The target is D,D-heptose 1,7-bisphosphate phosphatase from Bacteroidota.

Target sequence: MNKAIFLDRDGVLIDNSEHYYIWETEQLTLIDGVVENLQLLAREGFLLFIVSNQGGISRGLYTKDNILKLHDELIQTFKANHIEITEIAFCPHHPEVEKCFCRKPDSLMIEKLMAKYRISKPDSYFIGDSLSDMDAAEKAGIQGIQIAANQNMFPYLSFLNQ

Starting nanobody, numbered sequentially along its chain: EVQLLESGGGEVQPGGSLRLSCAASGFTVSENWMSWYRQAPGKQREWVSVILSDGYTLYAESVKGRFTISRDNAKNTLYLQMSSLRAEDTAVYYCAKGPKGGFSPDDYYWGQGTLVTVKP

Structure prediction before any mutation:
Amino acid sequence: MNKAIFLDRDGVLIDNSEHYYIWETEQLTLIDGVVENLQLLAREGFLLFIVSNQGGISRGLYTKDNILKLHDELIQTFKANHIEITEIAFCPHHPEVEKCFCRKPDSLMIEKLMAKYRISKPDSYFIGDSLSDMDAAEKAGIQGIQIAANQNMFPYLSFLNQ
Amino acid sequence: EVQLLESGGGEVQPGGSLRLSCAASGFTVSENWMSWYRQAPGKQREWVSVILSDGYTLYAESVKGRFTISRDNAKNTLYLQMSSLRAEDTAVYYCAKGPKGGFSPDDYYWGQGTLVTVKP
Repeated sequence: MNKAIFLDRDGVLIDNSEHYYIWETEQLTLIDGVVENLQLLAREGFLLFIVSNQGGISRGLYTKDNILKLHDELIQTFKANHIEITEIAFCPHHPEVEKCFCRKPDSLMIEKLMAKYRISKPDSYFIGDSLSDMDAAEKAGIQGIQIAANQNMFPYLSFLNQ
Repeated sequence: EVQLLESGGGEVQPGGSLRLSCAASGFTVSENWMSWYRQAPGKQREWVSVILSDGYTLYAESVKGRFTISRDNAKNTLYLQMSSLRAEDTAVYYCAKGPKGGFSPDDYYWGQGTLVTVKP
């Protein structure tokens, strides 16, 4: 069994203080401390996953290809800093346009990743900035850690020194 | 009981150096993650550096290459060596041990802080 940290993208990894929707590589601004905090989490033996709602796709505001390009740049940025992101999962659906089973606060994206990578529930966490992240974590049976949006997450990580 | 007492703050010219100390009691510094934070007037408290129990260190980008965290296990004391100081480094510096048992900065043990002023 592997232990994992699941991370929301916007407000947790990518600064979203200026833009509600982030879909262009020019908008990719990492929040202060993200590289160092992910290096720390990886050093502590966690697999790292990103789990994001991207309902702008179904609303026609940007395309799946836009998101895939942005996520490739994000993965390359982390890789250049010796950080392995095991997988990124995103939900392209918006409830005003269509129904789905994957959009957070539903836990399907997390549960699929946990099954695929044999993730241990009691040793794994979801770090997010919203109640939908906390609800998704609860439904998936993992502990949620709610942080302040667009802030360095380090103050929420030293509990790992138990 | 856990106690943390910072010292070594003061006024310094740009480009100058200071060494901050944090005398700890009620626990063993080397068995814990120990951190420095700082808070400038009107701003939120921000993380500066950490030293892990095995001696591994991490730094905020804004201080990399200028600040060095260290500890003296025999004295149970944490240090922050600051060099190449800039006006933006002016802040109250806090040492911290956490957590008490939660997932929030409110669950840390904090010192009372020591003021560092870098003159314009």

All structures described here, and every gain, loss or neutral effect, are computational estimates rather than measurements.

## Methionine at position 50

The first mutant has methionine in place of Val50, a CDR2 residue that rests against the target's Phe154. On the predictions, I would call this replacement a severe loss for binding. No reliable binding mode emerges, perhaps because the longer side chain cannot fit beside the aromatic ring. The starting design remains the parent, the best design so far and the basis of the next mutant.

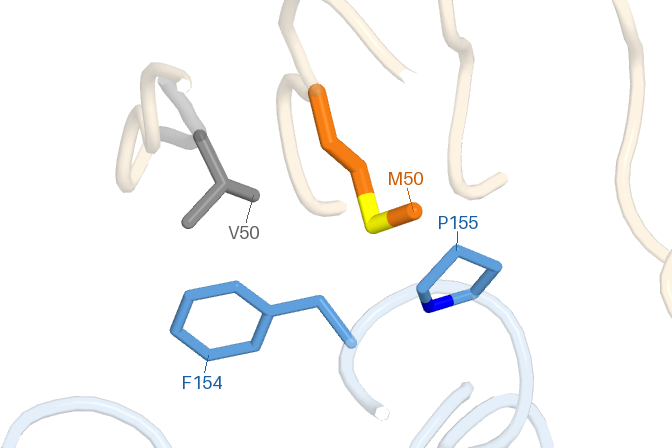
Methionine (orange) in place of Val50 (gray), with target residues Phe154 and Pro155 (blue). Here and below, any dashes link polar atoms that lie close in one sampled model; some don't hold up in repeat predictions, and the text doesn't count them.

## Arginine at position 35

Arginine is put in place of Ser35, a CDR1 residue that only grazes the target's Phe154. With this replacement, the nanobody likely ranks far below the parent as a binder. Its position on the target is uncertain, but a long, charged side chain is plausibly hard to accommodate next to a hydrophobic ring.

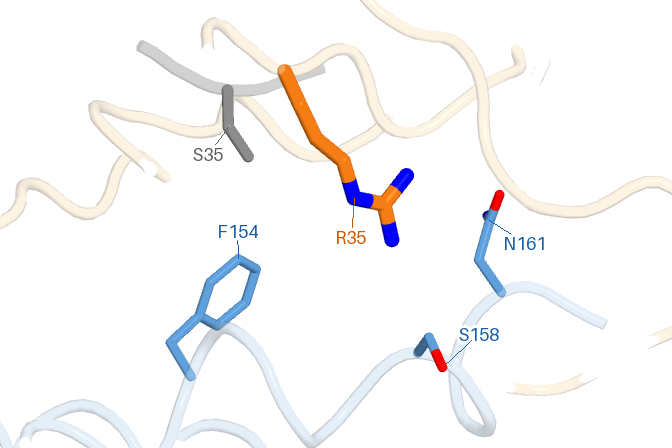
Arginine in place of Ser35, with target residues Phe154, Ser158 and Asn161.

## Tyrosine at position 33

This mutant has tyrosine in place of Trp33, which reaches from CDR1 to the target's Leu40, Ser158, Leu160 and Asn161 and hydrogen bonds to the last. Computationally, it binds much less favorably than the parent. The complex cannot be modelled with confidence; the phenol ring may fit poorly against the two target leucines.

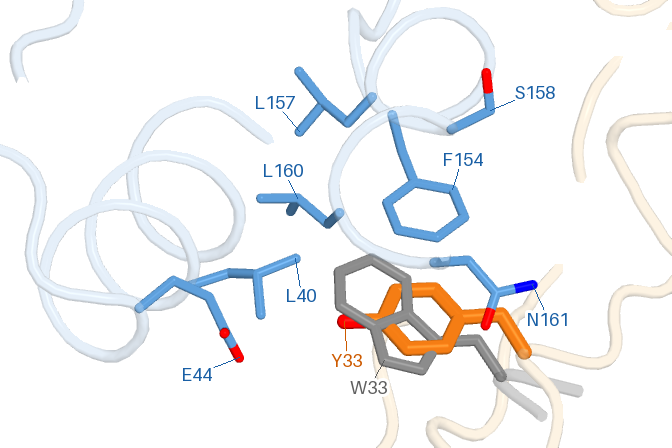
Tyrosine in place of Trp33, with target residues including Leu40, Leu160 and Asn161.

## Asparagine at position 52

In CDR2, asparagine stands in place of Leu52, which lightly contacts Leu40, Arg43 and Glu44 on a target helix. Bearing this replacement, the nanobody is predicted to bind far less strongly. No dependable pose is found, and the light contacts of leucine do not readily explain so large an effect.

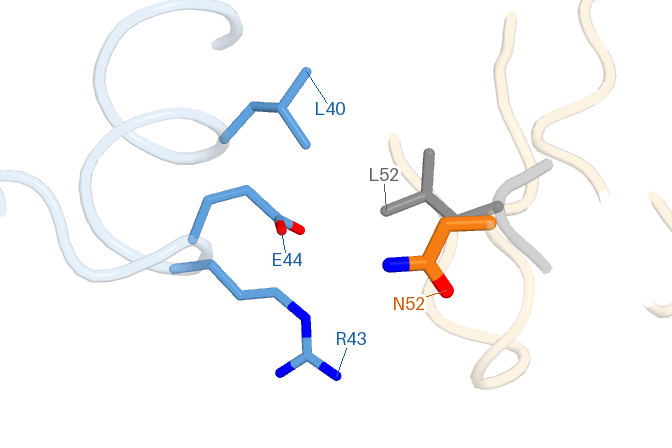
Asparagine in place of Leu52, with target residues Leu40, Arg43 and Glu44.

## Alanine at 99 and proline at 103

Two CDR3 replacements come together: alanine in place of Pro99, which lies against the target's Ser158 and Phe159, and proline in place of Phe103, which covers its Tyr125, Ile145 and Phe159. I would call the pair neutral for predicted binding, and it is not kept.

Both new residues only brush the target. The binder's Gly102 gains a backbone hydrogen bond to target Ser158, while its Tyr108 loses a bond to that serine. An adjustment of the loop may offset the reduced packing.

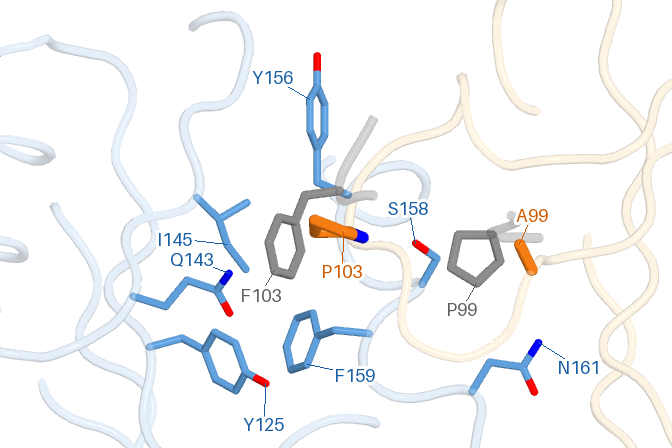
Proline in place of Phe103 and alanine in place of Pro99, with target residues including Ile145, Ser158 and Phe159.

## Glutamate at position 56

Glutamate is introduced in place of Tyr56, a CDR2 residue that leans on the target's Arg43. With this replacement, the nanobody likely ranks alongside the parent, which is retained. Glu56 forms a salt bridge with the arginine, which may be worth no more than the aromatic packing it displaces.

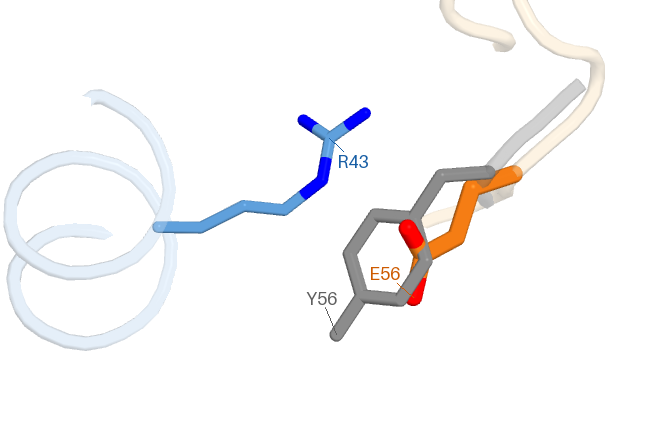
Glutamate in place of Tyr56, with target residue Arg43.

## Tyrosine at position 52

Here tyrosine stands in place of Leu52, the loose neighbor of the target's Leu40, Arg43 and Glu44. In the calculations, binding compares very unfavorably with that of the parent, and no trustworthy pose results. Since asparagine also fares badly, the position may need a nonpolar side chain of moderate size.

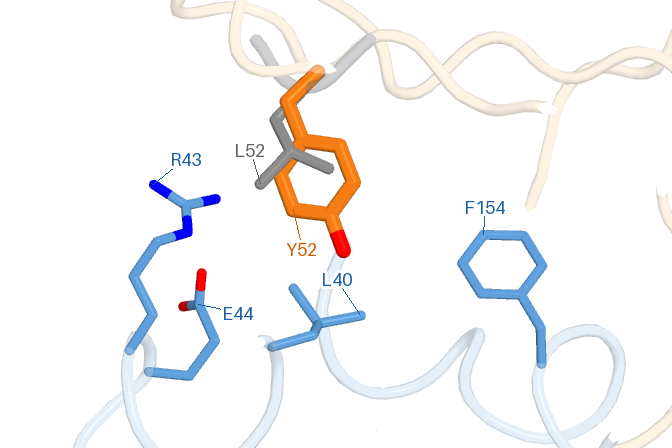
Tyrosine in place of Leu52, with target residues Leu40, Arg43, Glu44 and Phe154.

## Asparagine at position 33

Asparagine in place of Trp33 removes the indole from among the target's Leu40, Ser158, Leu160 and Asn161. The nanobody bearing it is expected to bind much more weakly. Its contacts cannot be assigned, but this result and that for tyrosine suggest that the site disfavors side chains with polar tips.

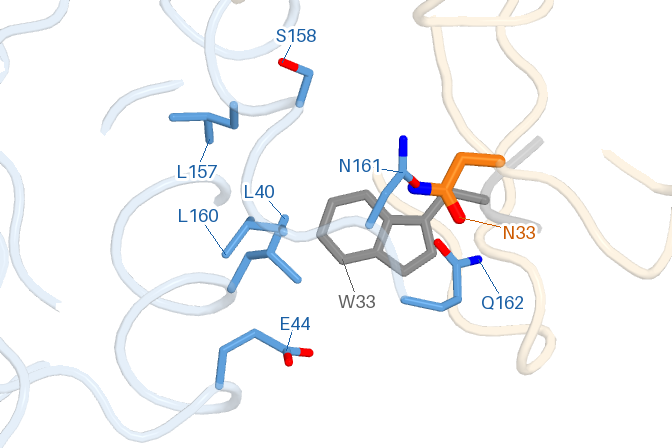
Asparagine in place of Trp33, with target residues including Leu40, Leu160 and Asn161.

## Threonine at position 32

This mutant has threonine in place of Asn32, a CDR1 residue in marginal contact with the target's Asn161. I would judge the replacement neutral for computed binding, and the parent stands. Thr32 hydrogen bonds to that asparagine, possibly to little net effect because both groups must give up bonds to water.

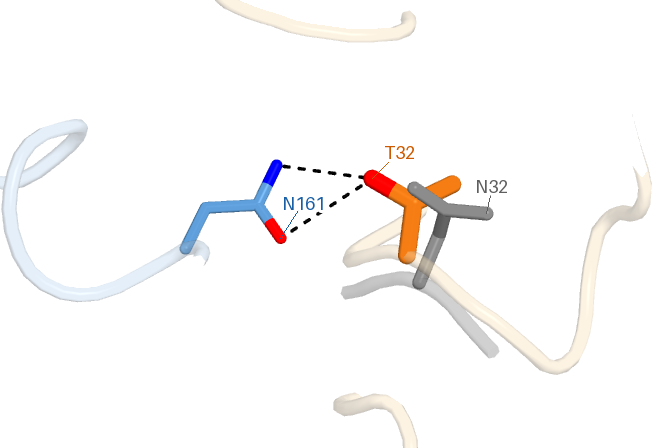
Threonine in place of Asn32, with target residue Asn161.

## Tyrosine at 52 and glutamate at 102

Tyrosine in place of Leu52, beside the target's Leu40, Arg43 and Glu44, is combined with glutamate in place of Gly102, a CDR3 residue without a persistent target contact. With both, the nanobody likely ranks far below the parent. It cannot be placed reliably on the target. Tyr52 alone causes a large loss, so the effect of the glutamate is unknown.

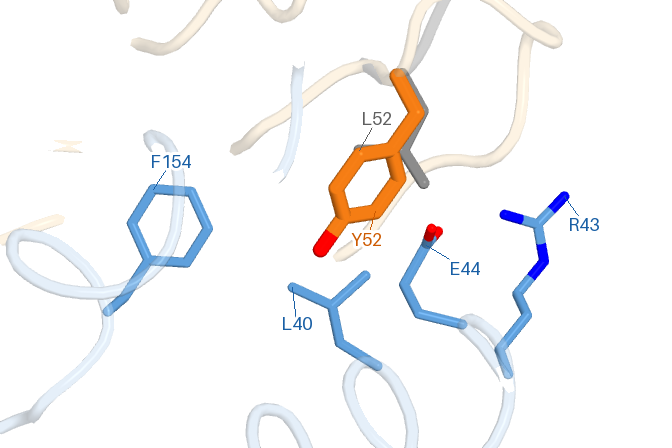
Tyrosine in place of Leu52, with the mutant laid onto the parent's pose beside target residues Leu40, Arg43, Glu44 and Phe154.

## Threonine at position 53

Threonine is put in place of Ser53, a CDR2 residue that just reaches the target's Asn161. Computationally, this mutant binds more favorably than the parent, and it becomes the new parent. Thr53 makes the same faint contact, so the interface does not explain the gain; its branched side chain may steady the loop.

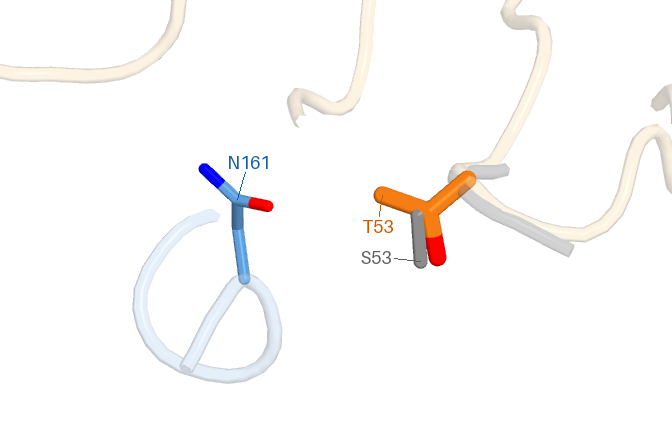
Threonine in place of Ser53, with target residue Asn161.

## Alanine at position 99

Alanine in place of Pro99, which in this parent rests on the target's Ser158, is now examined alone. Bearing this replacement, the nanobody is predicted to bind more strongly, and Ala99 is carried forward with Thr53.

The alanine itself only skims the target. However, the binder's Lys100 now packs against target Asn161, and its Gly102 forms a main-chain hydrogen bond with the backbone of target Phe159. Removing the proline ring probably frees CDR3 to settle along this segment.

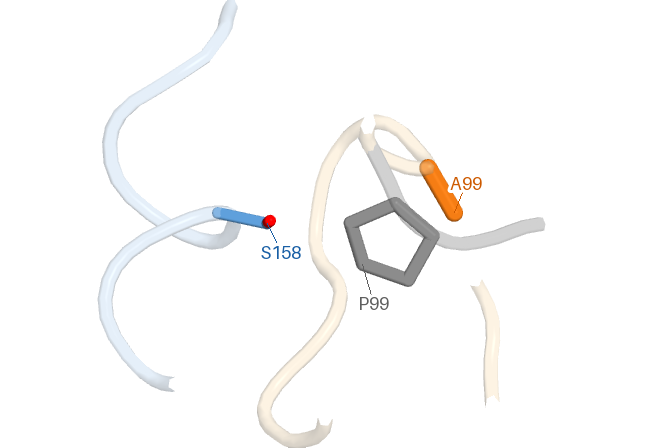
Alanine in place of Pro99, with target residue Ser158.

## Threonine at 50 and leucine at 108

This mutant has threonine in place of Val50, which contacts the target's Phe154, and leucine in place of Tyr108, a CDR3 residue that lies on the target's Pro155 and Ser158 and hydrogen bonds to the proline's backbone. I would call the pair a heavy loss for predicted binding.

Thr50 still meets the phenylalanine, whereas Leu108 has no lasting contact. The cause could be the missing tyrosine interactions, a hydroxyl placed against a nonpolar ring, or both.

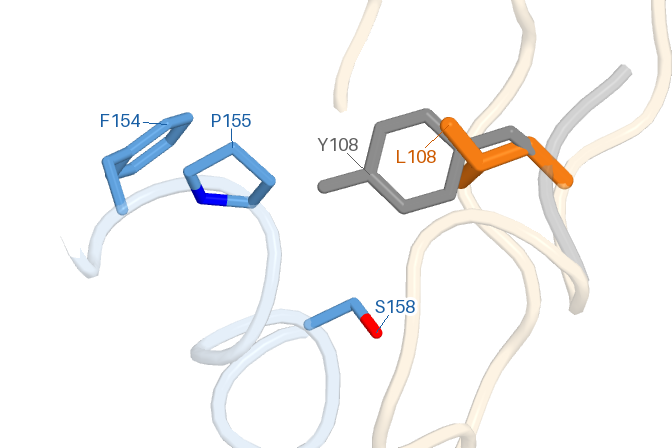
Leucine in place of Tyr108, with target residues Phe154, Pro155 and Ser158.

## Threonine at 50 and glutamate at 98

Threonine in place of Val50, against the target's Phe154, is next paired with glutamate in place of Gly98, a CDR3 residue that grazes the target's Ser158 and Asn161. With these replacements, the nanobody likely ranks far beneath the parent.

Thr50 keeps its contact, Glu98 makes only slight ones, and the binder's Gly101 gains a backbone hydrogen bond with target Asn161. The binder's Trp33 and Tyr37, however, lose their packing on target Leu40 and Pro155, respectively. The glutamate may push the surfaces out of register, although Thr50 occurs in both unfavorable pairs and could be responsible.

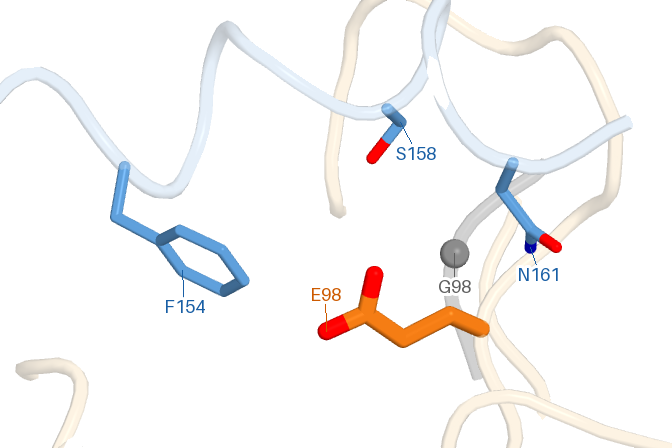
Glutamate in place of Gly98, with target residues Phe154, Ser158 and Asn161.

## Tyrosine at position 101

Tyrosine stands in place of Gly101, where CDR3 passes lightly over the target's Ser158, Phe159 and Asn161. Computationally, the mutant binds less favorably than the parent. Tyr101 finds no stable partner, and the contacts that the binder's Lys100 and Gly102 gained with Ala99 disappear. The loop may need the flexibility of glycine to make them.

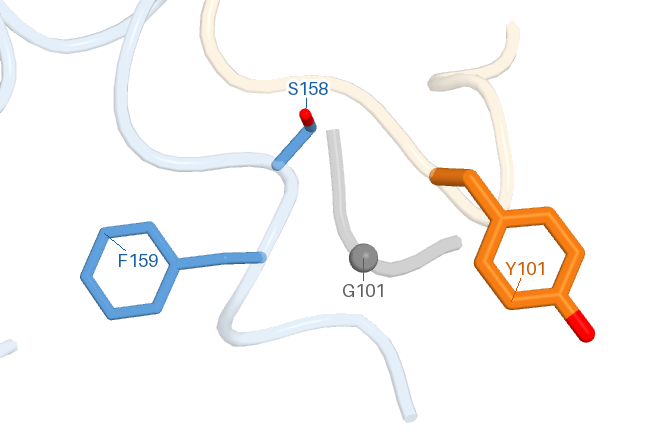
Tyrosine in place of Gly101, with target residues Ser158 and Phe159.

## Leucine at 33 and valine at 103

This mutant has leucine in place of Trp33, which now contacts the target's Leu40, Phe154, Leu160 and Asn161, and valine in place of Phe103, which contacts its Tyr125, Gln143, Ile145 and Phe159. Bearing both, the nanobody is predicted to bind more strongly, and it becomes the parent.

Leu33 lies against target Leu160 and Asn161, and Val103 against target Ile145 and Phe159. The target's Asn161 gains hydrogen bonds with the binder's Asn32 and the backbones of Leu33 and Gly98, while the binder's Leu52 closes onto target Leu40. Smaller side chains may allow a closer approach, although this mutant cannot apportion the credit.

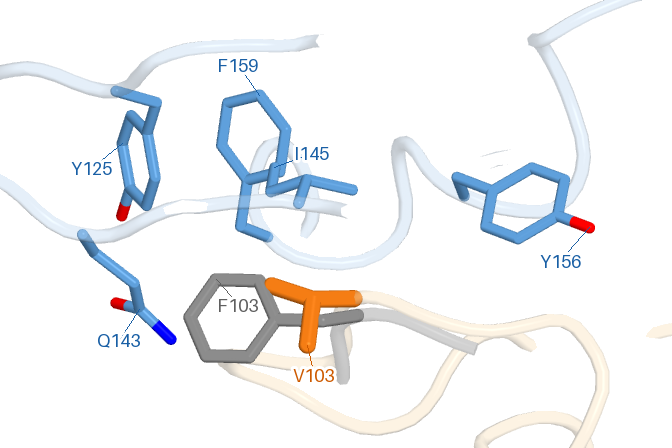
Valine in place of Phe103, with target residues including Tyr125, Ile145 and Phe159.

## Glutamate at position 58

Glutamate is put in place of Leu58, a CDR2 residue resting on the target's Leu40. I would call this replacement neutral for modelled binding, and it is not adopted. Glu58 lies against target Glu36 instead. The binder's Leu52 also leaves target Leu40, but its Val50 and Tyr56 take up that surface, which may compensate.

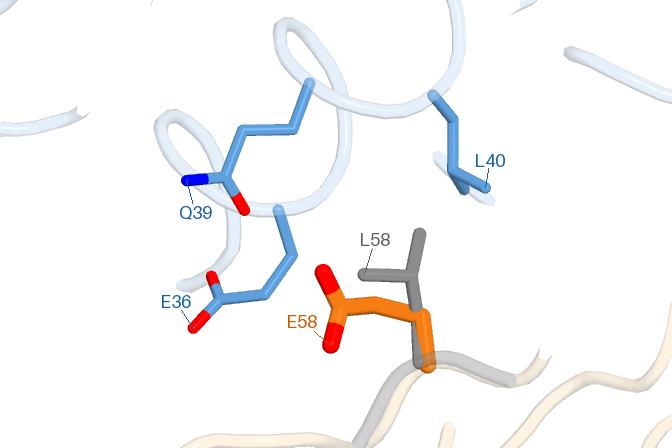
Glutamate in place of Leu58, with target residues Glu36, Gln39 and Leu40.

## Tryptophan at position 33

Tryptophan returns in place of Leu33, which contacts the target's Leu160 and Asn161, while Val103 is kept. With this reversion, the nanobody likely ranks below the parent as a binder.

Trp33 regains target Leu40 and Phe154, but the three hydrogen bonds to target Asn161 are lost, as is the packing of the binder's Leu52. This isolates a benefit of leucine in the Val103 background, and suggests that the bulkier indole holds its neighbors away from the target.

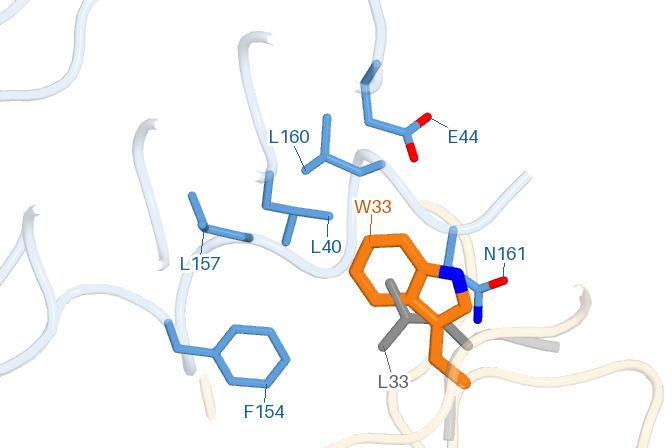
Tryptophan in place of Leu33, with target residues including Leu40, Phe154, Leu160 and Asn161.

## The resulting design and the preferences of the target

The best design has leucine in place of Trp33, threonine in place of Ser53, alanine in place of Pro99 and valine in place of Phe103. Its interface is modelled with confidence, and it is predicted to bind far better than the starting nanobody.

Final sequence: EVQLLESGGGEVQPGGSLRLSCAASGFTVSENLMSWYRQAPGKQREWVSVILTDGYTLYAESVKGRFTISRDNAKNTLYLQMSSLRAEDTAVYYCAKGAKGGVSPDDYYWGQGTLVTVKP

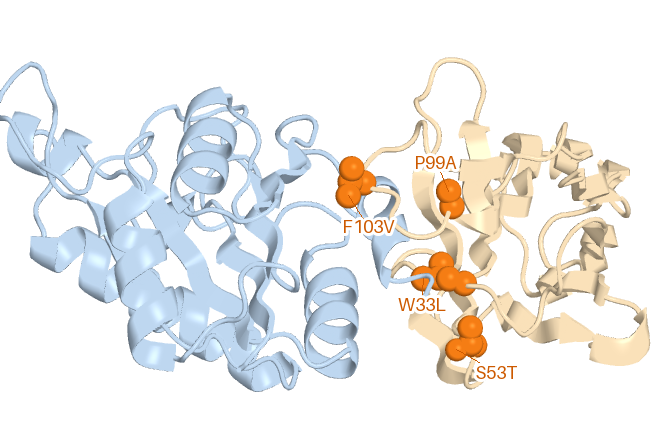
The final complex, with the target in pale blue, the binder in pale orange and the side chains that differ from the start as orange spheres.

The predictions favor a binder that surrounds the target's Phe154 and Pro155 with nonpolar and aromatic side chains, here Tyr37, Trp47, Val50, Pro105 and Tyr108. They also favor close hydrogen bonding to the target's Ser158, Phe159 and Asn161, much of it through the binder's backbone, with leucine at 33, alanine at 99 and glycine at 101. Threonine is preferred to serine at 53, and valine suffices at 103. On the neighboring target helix, Leu40 is covered by the binder's Leu52 and Leu58, Arg43 is met by its Asp54 and Tyr56, and Glu36 pairs with its Lys64.

The predictions disfavor methionine at binder position 50, arginine at 35, asparagine or tyrosine at 33 and 52, and tyrosine at 101, as well as threonine at 50 combined with either Leu108 or Glu98. An added salt bridge or hydrogen bond alone brings no evident gain. Overall, they favor moderately sized hydrophobic side chains and a pliable CDR3 that lets the backbone lie close to the target.